Interviewer: The target is a DjlA co-chaperone N-terminal domain-containing protein from Archangiaceae, possibly just one domain of it, and the binder is a nanobody.

Target sequence: MTPSAEDRFNTEIIKLLLQVAWSDRQLTHAEHLVIFGLGRSWNVPEADLQSLLGALKAGGPLPEPDLAILRTRPDDVLEAARALAVSDGSFADSEKALIDRIKGMLSIP

Starting nanobody: QVQLVESGGGLVQVGGSLRLSCVVSGSTFSDRTMGWYRQAPGKRREMVADIRSNGDTDYAGSVKGRFTISRDNAKKTSYLQMNNVKPEDTGVYYCRLGRFEPYWGQGTQVTVSS

Predicted complex (target, then binder):
């Protein structure tokens, strides 16, 4: 059975969050745990999480998120970004900087 | 403290109309997705409709063309206009703020009678 549209959307969110966190060329063990923990709590399919984890452990490249699907629900993407920003204070970016970067990637004003 | 309060439920005849309201307090509203869900006796809570800040909407197939979701950001209120109601629309209707870490209202009962 193919994953639902909701499952596909949630997987693309995790890809986006990983790409943003990876952009400083350092993904700590703590950041790794936070992002995959959010993915599990958001019911991202385990197979997708394991595939993403494999790519991360191999040193990249990380799969590109499907920005077209993410642009269909920008409020939800930004909600996910805010959840990441407040889950662990060890991330380098402020909430504002993270939100602004994601808005740029999604072409949101 | 975030609170969501539904109102407007009640008894409605088959084919009739009803308008539900959800007022939000204690949180930002205008940049968040609002949704309406329902739960019939013995069933899981299911999505009915949602509306994003830009006005885009999605509907469950069972209500498309009959129900309309809208929002008023100034009043921090979401509305569900229910037209041409059917017996299967009976249930408790909940509003929801957000998607991944949602806040829920207490629910309002809608009962469709023949």
């Amino acid at each position: 059975m193919t994953p639902s549209a909701e499952d596909r959307f949630n997987t693309e969110i995790i890809k986006l969050l990983l790409q943003v966190a990876w952009s400083d060329r350092q993904l700590t063990h703590a950041e790794h745990l936070v992002i995959f923990g959010l993915g599990r709590s958001w019911n991202v399919p385990e197979a997708d999480l394991q595939s993403l984890l494999g790519a991360l452990k191999a040193g990249g490249p990380l799969p590109e998120p499907d920005l077209a699907i993410l642009r269909t629900r920008p409020d939800d993407v930004l909600e996910a970004a805010r959840a990441l920003a407040v889950s662990d204070g060890s991330f380098a970016d402020s909430e504002k900087a993270l939100i602004d970067r994601i808005k740029g990637m999604l072409s949101i004003p | 403290q975030v609170q969501l309060v539904e109102s407007g439920g009640g008894l409605v005849q088959v084919g009739g109309s009803l308008r539900l309201s959800c007022v939000v307090s204690g949180s930002t509203f205008s940049d968040r997705t609002m949704g309406w869900y329902r739960q019939a006796p013995g069933k899981r809570r299911e999505m009915v409709a949602d509306i994003r800040s830009n006005g885009d909407t999605d509907y469950a197939g069972s209500v498309k063309g009959r129900f309309t979701i809208s929002r008023d950001n100034a009043k921090k209120t979401s509305y569900l206009q229910m037209n041409n109601v059917k017996p299967e629309d009976t249930g408790v209707y909940y509003c929801r703020l957000g998607r991944f870490e949602p806040y829920w209202g207490q629910g309002t009962q809608v009962t469709v009678s023949s």

Where does the nanobody sit?

Designer: On a mostly helical site, where the target's nonpolar Phe9, Ile13, Trp42, Ala80, Ala83 and Val86 lie among polar and charged residues, including Glu6, Asn10, Arg73, Asp75, Asp76, Glu79 and Arg82. Numbering runs sequentially along each chain, not by an antibody scheme. Every structure and outcome here is computed, not measured.

Interviewer: What do Phe100Tyr and Glu101Leu do in the nanobody's CDR3?

Designer: Predicted affinity increases, and this design becomes the baseline. Tyr100 keeps the old ring's packing against the target's Asn10, Ile13, Trp42, Asp76, Glu79 and Ala80, adding hydrogen bonds to Asn10 and Arg73 and a backbone bond to Trp42. Glu101 offers only a backbone bond to target Glu79; leucine retains it and also rests against Glu79, Arg82, Ala83 and Val86. Both swaps plausibly help, outweighing losses that include binder Asp50's salt bridge to target Arg73.

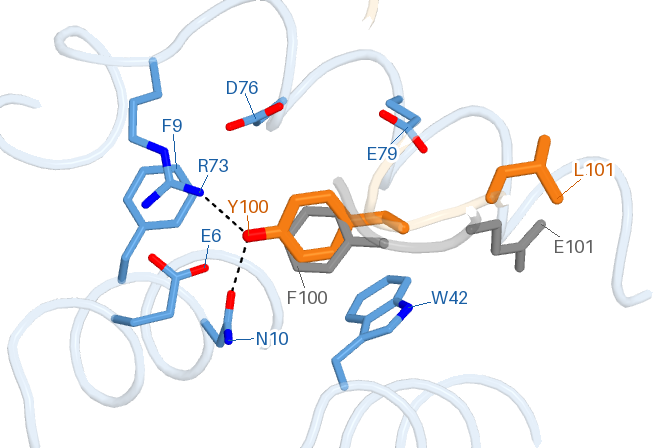
Phe100Tyr and Glu101Leu, with old side chains gray, new ones orange, and target residues including Asn10, Trp42, Arg73 and Glu79 blue. Each close-up shows one of several predicted models, with close polar atoms joined by dashes; the description keeps to bonds found in a majority of the models.

Interviewer: Suppose Gly98Ser is paired with Tyr100Phe.

Designer: The calculation heavily disfavors that design and finds no reliable binding pose. In the baseline, CDR3's Gly98 only grazes target Glu79, while Tyr100 is extensively engaged. Adding a side chain at 98 or removing the hydroxyl at 100 could be responsible.

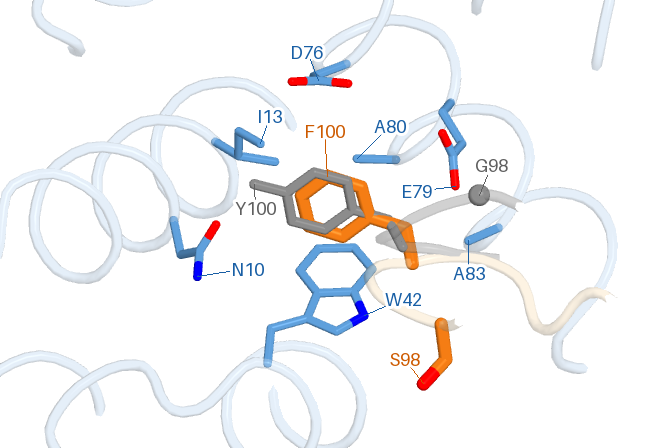
Gly98Ser and Tyr100Phe, with target residues including Asn10, Trp42 and Glu79.

Interviewer: How about Arg32Lys in CDR1 and Ser53Thr in CDR2?

Designer: That is expected to be a stronger binder, so both carry forward. Lysine, like arginine, just brushes target Glu79, and position 53 shifts its light contact from target Asp75 to Asp76. Binder Arg99 also no longer sits close to the target's Arg73. Less repulsion between those positive charges may help, but the contacts don't show which swap matters.

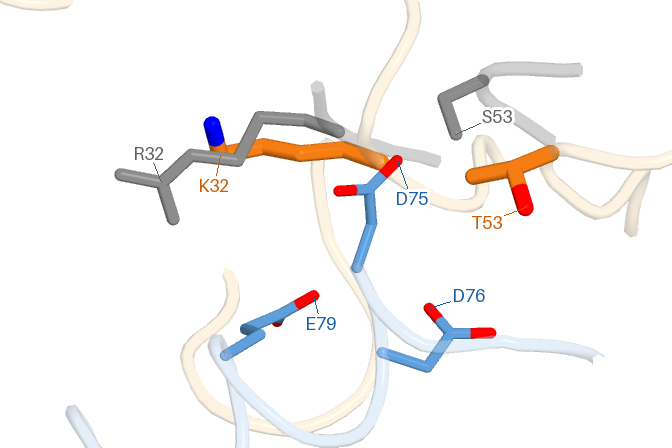
Arg32Lys and Ser53Thr, with target Asp75, Asp76 and Glu79.

Interviewer: What happens with Asp31Asn and Gly98Arg?

Designer: Predicted affinity decreases sharply. The baseline's Asp31, in CDR1, lies against target Asp75, and Gly98 skims Glu79, but the variant cannot be placed with confidence. Although arginine might seem a natural partner for that glutamate, the loop may need glycine's small size or flexibility. This pair alone cannot establish that.

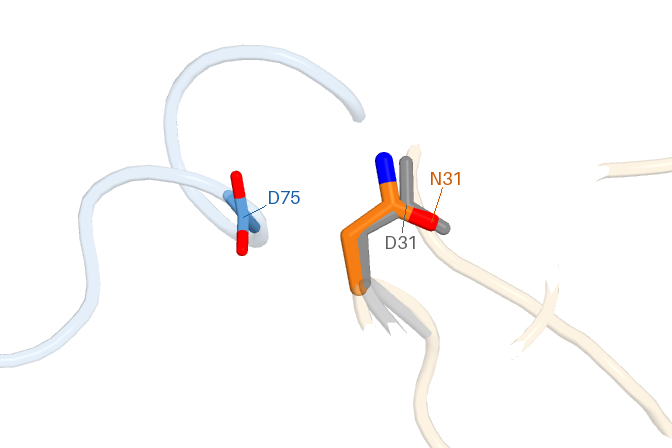
Asp31Asn laid onto the baseline pose, beside target Asp75.

Interviewer: And Asp31Glu with Tyr100His?

Designer: A much weaker binder is expected, with no dependable pose. Glutamate lengthens an acidic side chain next to target Asp75. Histidine offers a smaller, more polar ring where tyrosine meets the target's Ile13 and Trp42. Either could hurt.

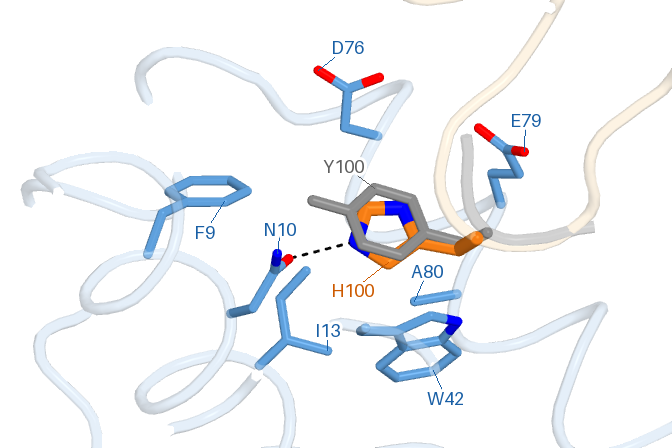
Tyr100His among target residues including Asn10, Ile13 and Trp42.

Interviewer: What does Asp31Thr do alongside Arg99Asp?

Designer: It is strongly disfavored by the calculation. In the baseline, CDR3's Arg99 hydrogen-bonds to the backbone of target Trp42 and uses its own backbone to bond to Glu79. The variant has no trustworthy pose, but reversing that charge near an acidic surface is a plausible problem. Threonine at 31 may contribute too.

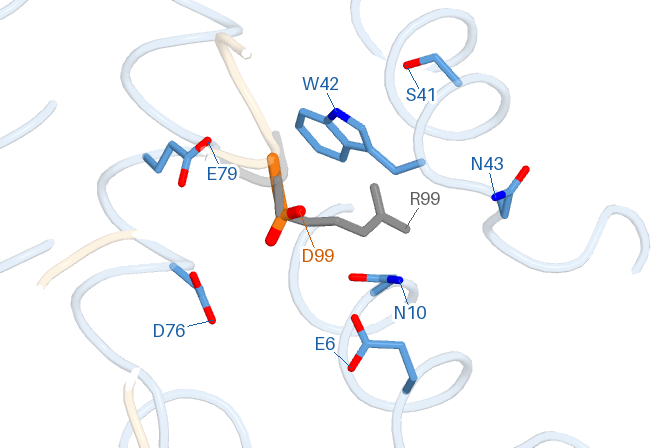
Arg99Asp laid onto the baseline pose, with target residues including Glu6, Trp42, Asp76 and Glu79.

Interviewer: Take Lys32Ser with Gly98Glu.

Designer: Predicted affinity falls a long way, and no convincing complex emerges. Both original residues only lightly touch target Glu79. The swaps remove a positive charge and add a negative one near that acid, so repulsion is possible, as is distortion of the loop once glycine is gone.

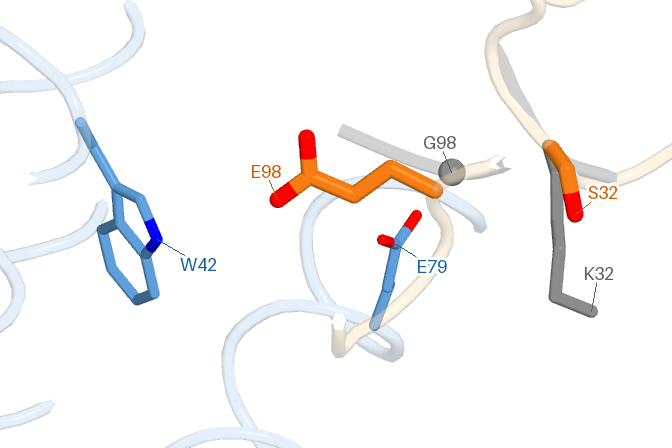
Lys32Ser and Gly98Glu laid onto the baseline pose, with target Trp42 and Glu79.

Interviewer: How do Asp31Thr and Tyr100Gln fare together?

Designer: The design is expected to bind far more weakly, and its placement is uncertain. Glutamine can form hydrogen bonds, but lacks the broad ring that tyrosine sets against the target's Ile13, Trp42 and Ala80. The simultaneous swap beside target Asp75 leaves the cause ambiguous.

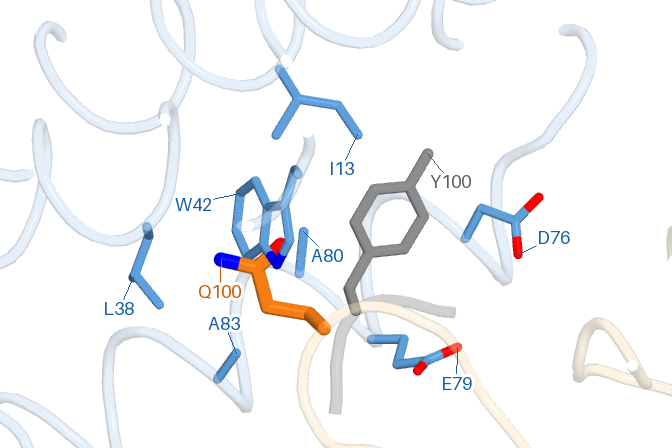
Tyr100Gln laid onto the baseline pose, with target residues including Ile13, Trp42 and Ala80.

Interviewer: What about Tyr100Ile alone?

Designer: Predicted affinity drops steeply, with no reliable pose. Isoleucine is hydrophobic, but it is shorter than tyrosine, branched, and unable to make side-chain hydrogen bonds to target Asn10 or Arg73. Nonpolar character alone appears insufficient here.

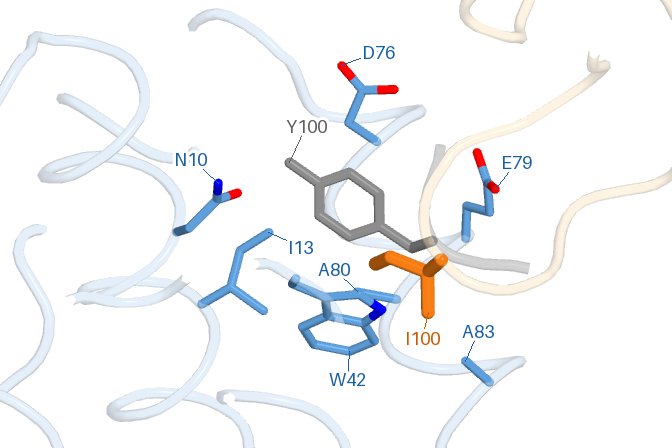
Tyr100Ile laid onto the baseline pose, with target residues including Asn10, Ile13 and Trp42.

Interviewer: And Tyr100Gln by itself?

Designer: The calculation strongly disfavors it and again cannot settle on a pose. Glutamine therefore does the damage without needing Asp31Thr. A flexible polar side chain apparently cannot replace tyrosine's combination of packing and hydrogen bonding.

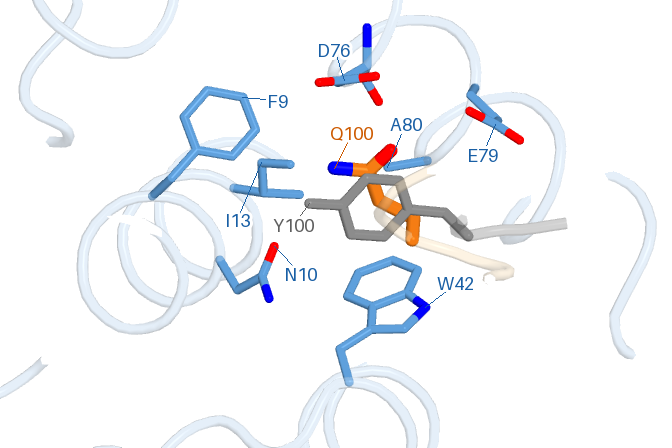
Tyr100Gln with target residues including Phe9, Asn10 and Trp42.

Interviewer: What comes of Asp31Asn with Pro102Ile?

Designer: Predicted affinity is essentially unchanged, so the baseline stays. Asn31 lies against target Asp75 just as aspartate does. In CDR3, Pro102 grazes target Glu79, whereas isoleucine makes no consistent contact. Elsewhere, binder Tyr100 gains a hydrogen bond to target Glu6, while binder Arg99 comes near the like-charged target Arg73. Because Asn31 is tolerated here, Gly98Arg looks the likelier culprit in their earlier pairing.

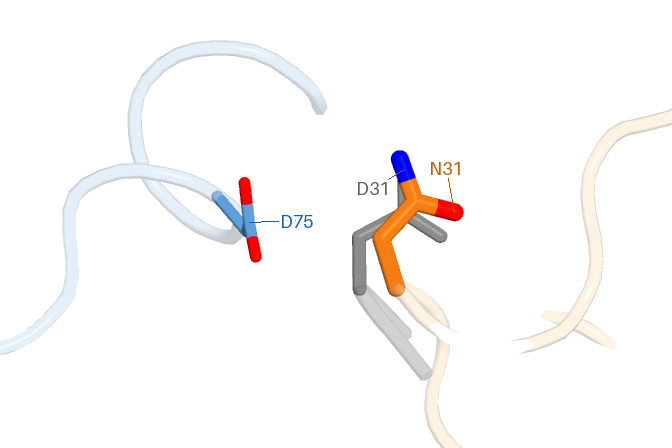
Asp31Asn beside target Asp75.

Interviewer: Consider Lys32Leu with Tyr100Lys.

Designer: That is expected to be a far weaker binder, with no credible pose. Leucine removes a positive charge near target Glu79, while lysine at 100 puts a charged, flexible chain where the ring meets Ile13 and Trp42. The single swaps at 100 suggest that losing tyrosine could suffice.

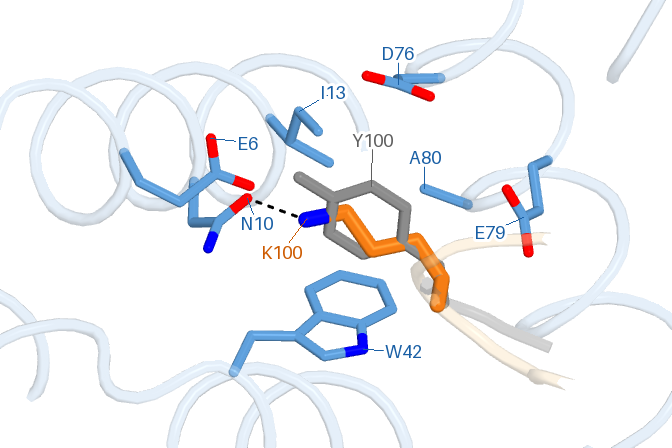
Tyr100Lys with target residues including Glu6, Ile13, Trp42 and Asp76.

Interviewer: What if Arg99Phe accompanies Tyr100Leu?

Designer: There is a large decrease in predicted affinity, and the complex is too uncertain to read new contacts from. Neither replacement side chain can hydrogen-bond, as Arg99 does with the target's Trp42 backbone and Tyr100 with Asn10. Those losses may matter, though their shares cannot be separated.

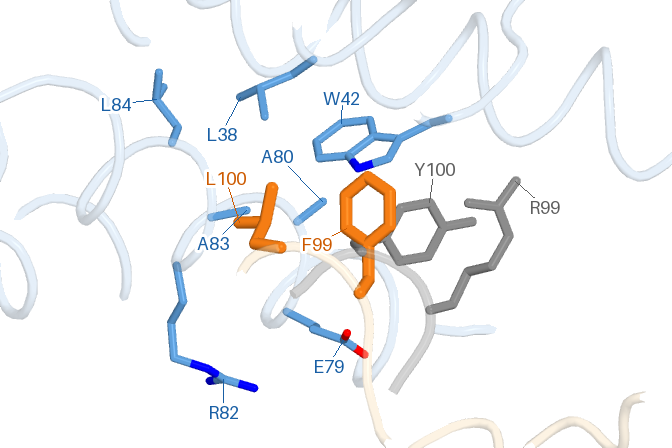
Arg99Phe and Tyr100Leu laid onto the baseline pose, with target residues including Trp42, Glu79 and Ala83.

Interviewer: How does Tyr100Phe do on its own?

Designer: It is heavily disfavored by the calculation. A pose survives, with the ring against the same target residues and the backbone still bonded to Glu79. However, the hydrogen bonds to Asn10 and Arg73 disappear, along with the backbone bond to Trp42, and new packing of binder Arg99 against target Glu6 does not compensate. Since phenylalanine differs only by the missing hydroxyl, that group appears important even when packing is preserved.

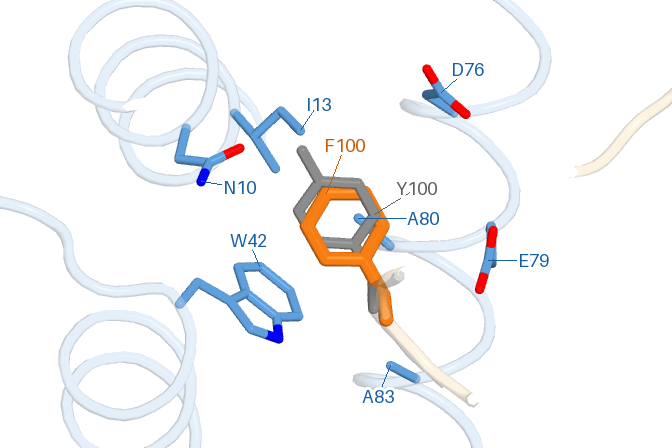
Tyr100Phe with target residues including Asn10, Ile13, Trp42 and Glu79.

Interviewer: What does Arg52His do in CDR2?

Designer: Predicted affinity increases, making this the baseline. Arg52 holds a positive charge close to the target's Arg73. Histidine, usually neutral, instead hydrogen-bonds to that arginine and nestles against it. Trading repulsion for a complementary contact probably explains the gain, even though binder Asp58 now lies near another acid, target Glu6.

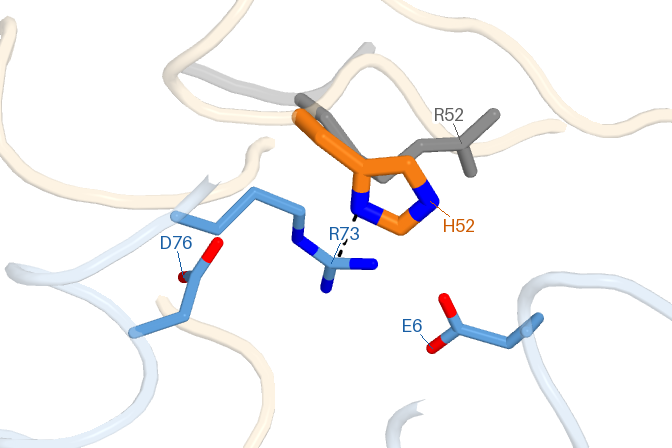
Arg52His with target Glu6, Arg73 and Asp76.

Interviewer: And Asn54Val in the same loop?

Designer: A weaker binder is expected, so asparagine stays. Asn54 rests against target Arg73, while valine loses that contact and only brushes Thr72. A short, branched, nonpolar side chain seems less suited to this polar patch.

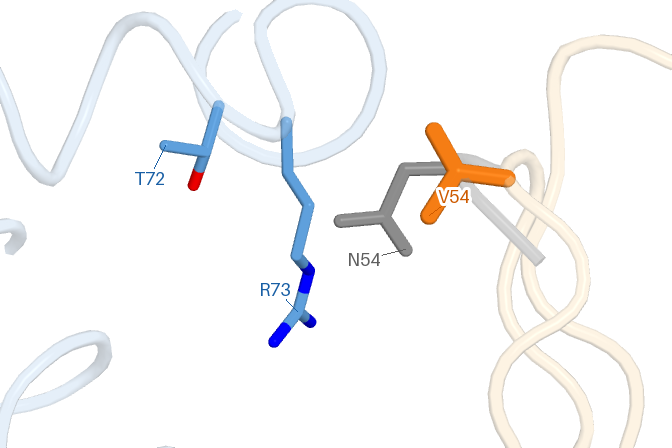
Asn54Val with target Thr72 and Arg73.

Interviewer: Which design comes out best overall?

Designer: The one carrying Arg32Lys, Arg52His, Ser53Thr, Phe100Tyr and Glu101Leu. It is expected to be a much stronger binder than the starting nanobody, and its interface is confidently modelled.

Its sequence is: QVQLVESGGGLVQVGGSLRLSCVVSGSTFSDKTMGWYRQAPGKRREMVADIHTNGDTDYAGSVKGRFTISRDNAKKTSYLQMNNVKPEDTGVYYCRLGRYLPYWGQGTQVTVSS

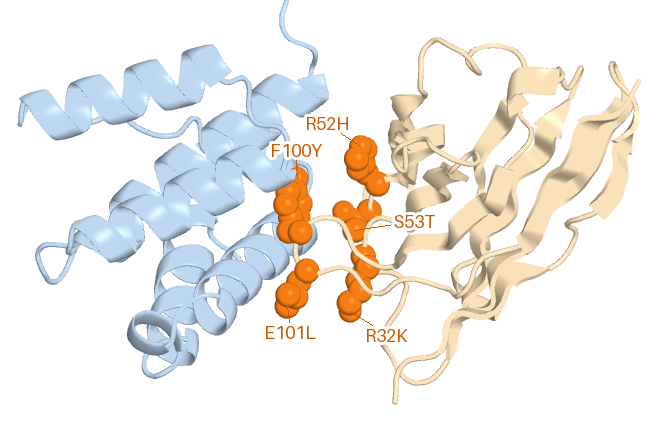
The whole final complex, with the target pale blue, the binder pale orange, and side chains that differ from the start as orange spheres.

Interviewer: So what does this target want from a binder?

Designer: The predictions favor a CDR3 whose backbone at 99 through 101 hydrogen-bonds to target Glu79. At its center is Tyr100, with a ring to pack against the target's Ile13, Trp42 and Ala80 and a hydroxyl to reach Asn10. Beside it, Arg99 contacts target Trp42 and forms a salt bridge with Glu6, while nonpolar Leu101 covers Ala83 and Val86, though no single swap isolates either neighbor.

Around that core, they favor neutral polar side chains, His52 and Asn54, against target Arg73, while the binder's Thr33 and Thr53 hydrogen-bond to target Asp76. They disfavor every tested replacement of Tyr100, arginine at 52 and valine at 54. Keeping Gly98 and Arg99 also looks prudent, although that evidence comes only from paired swaps.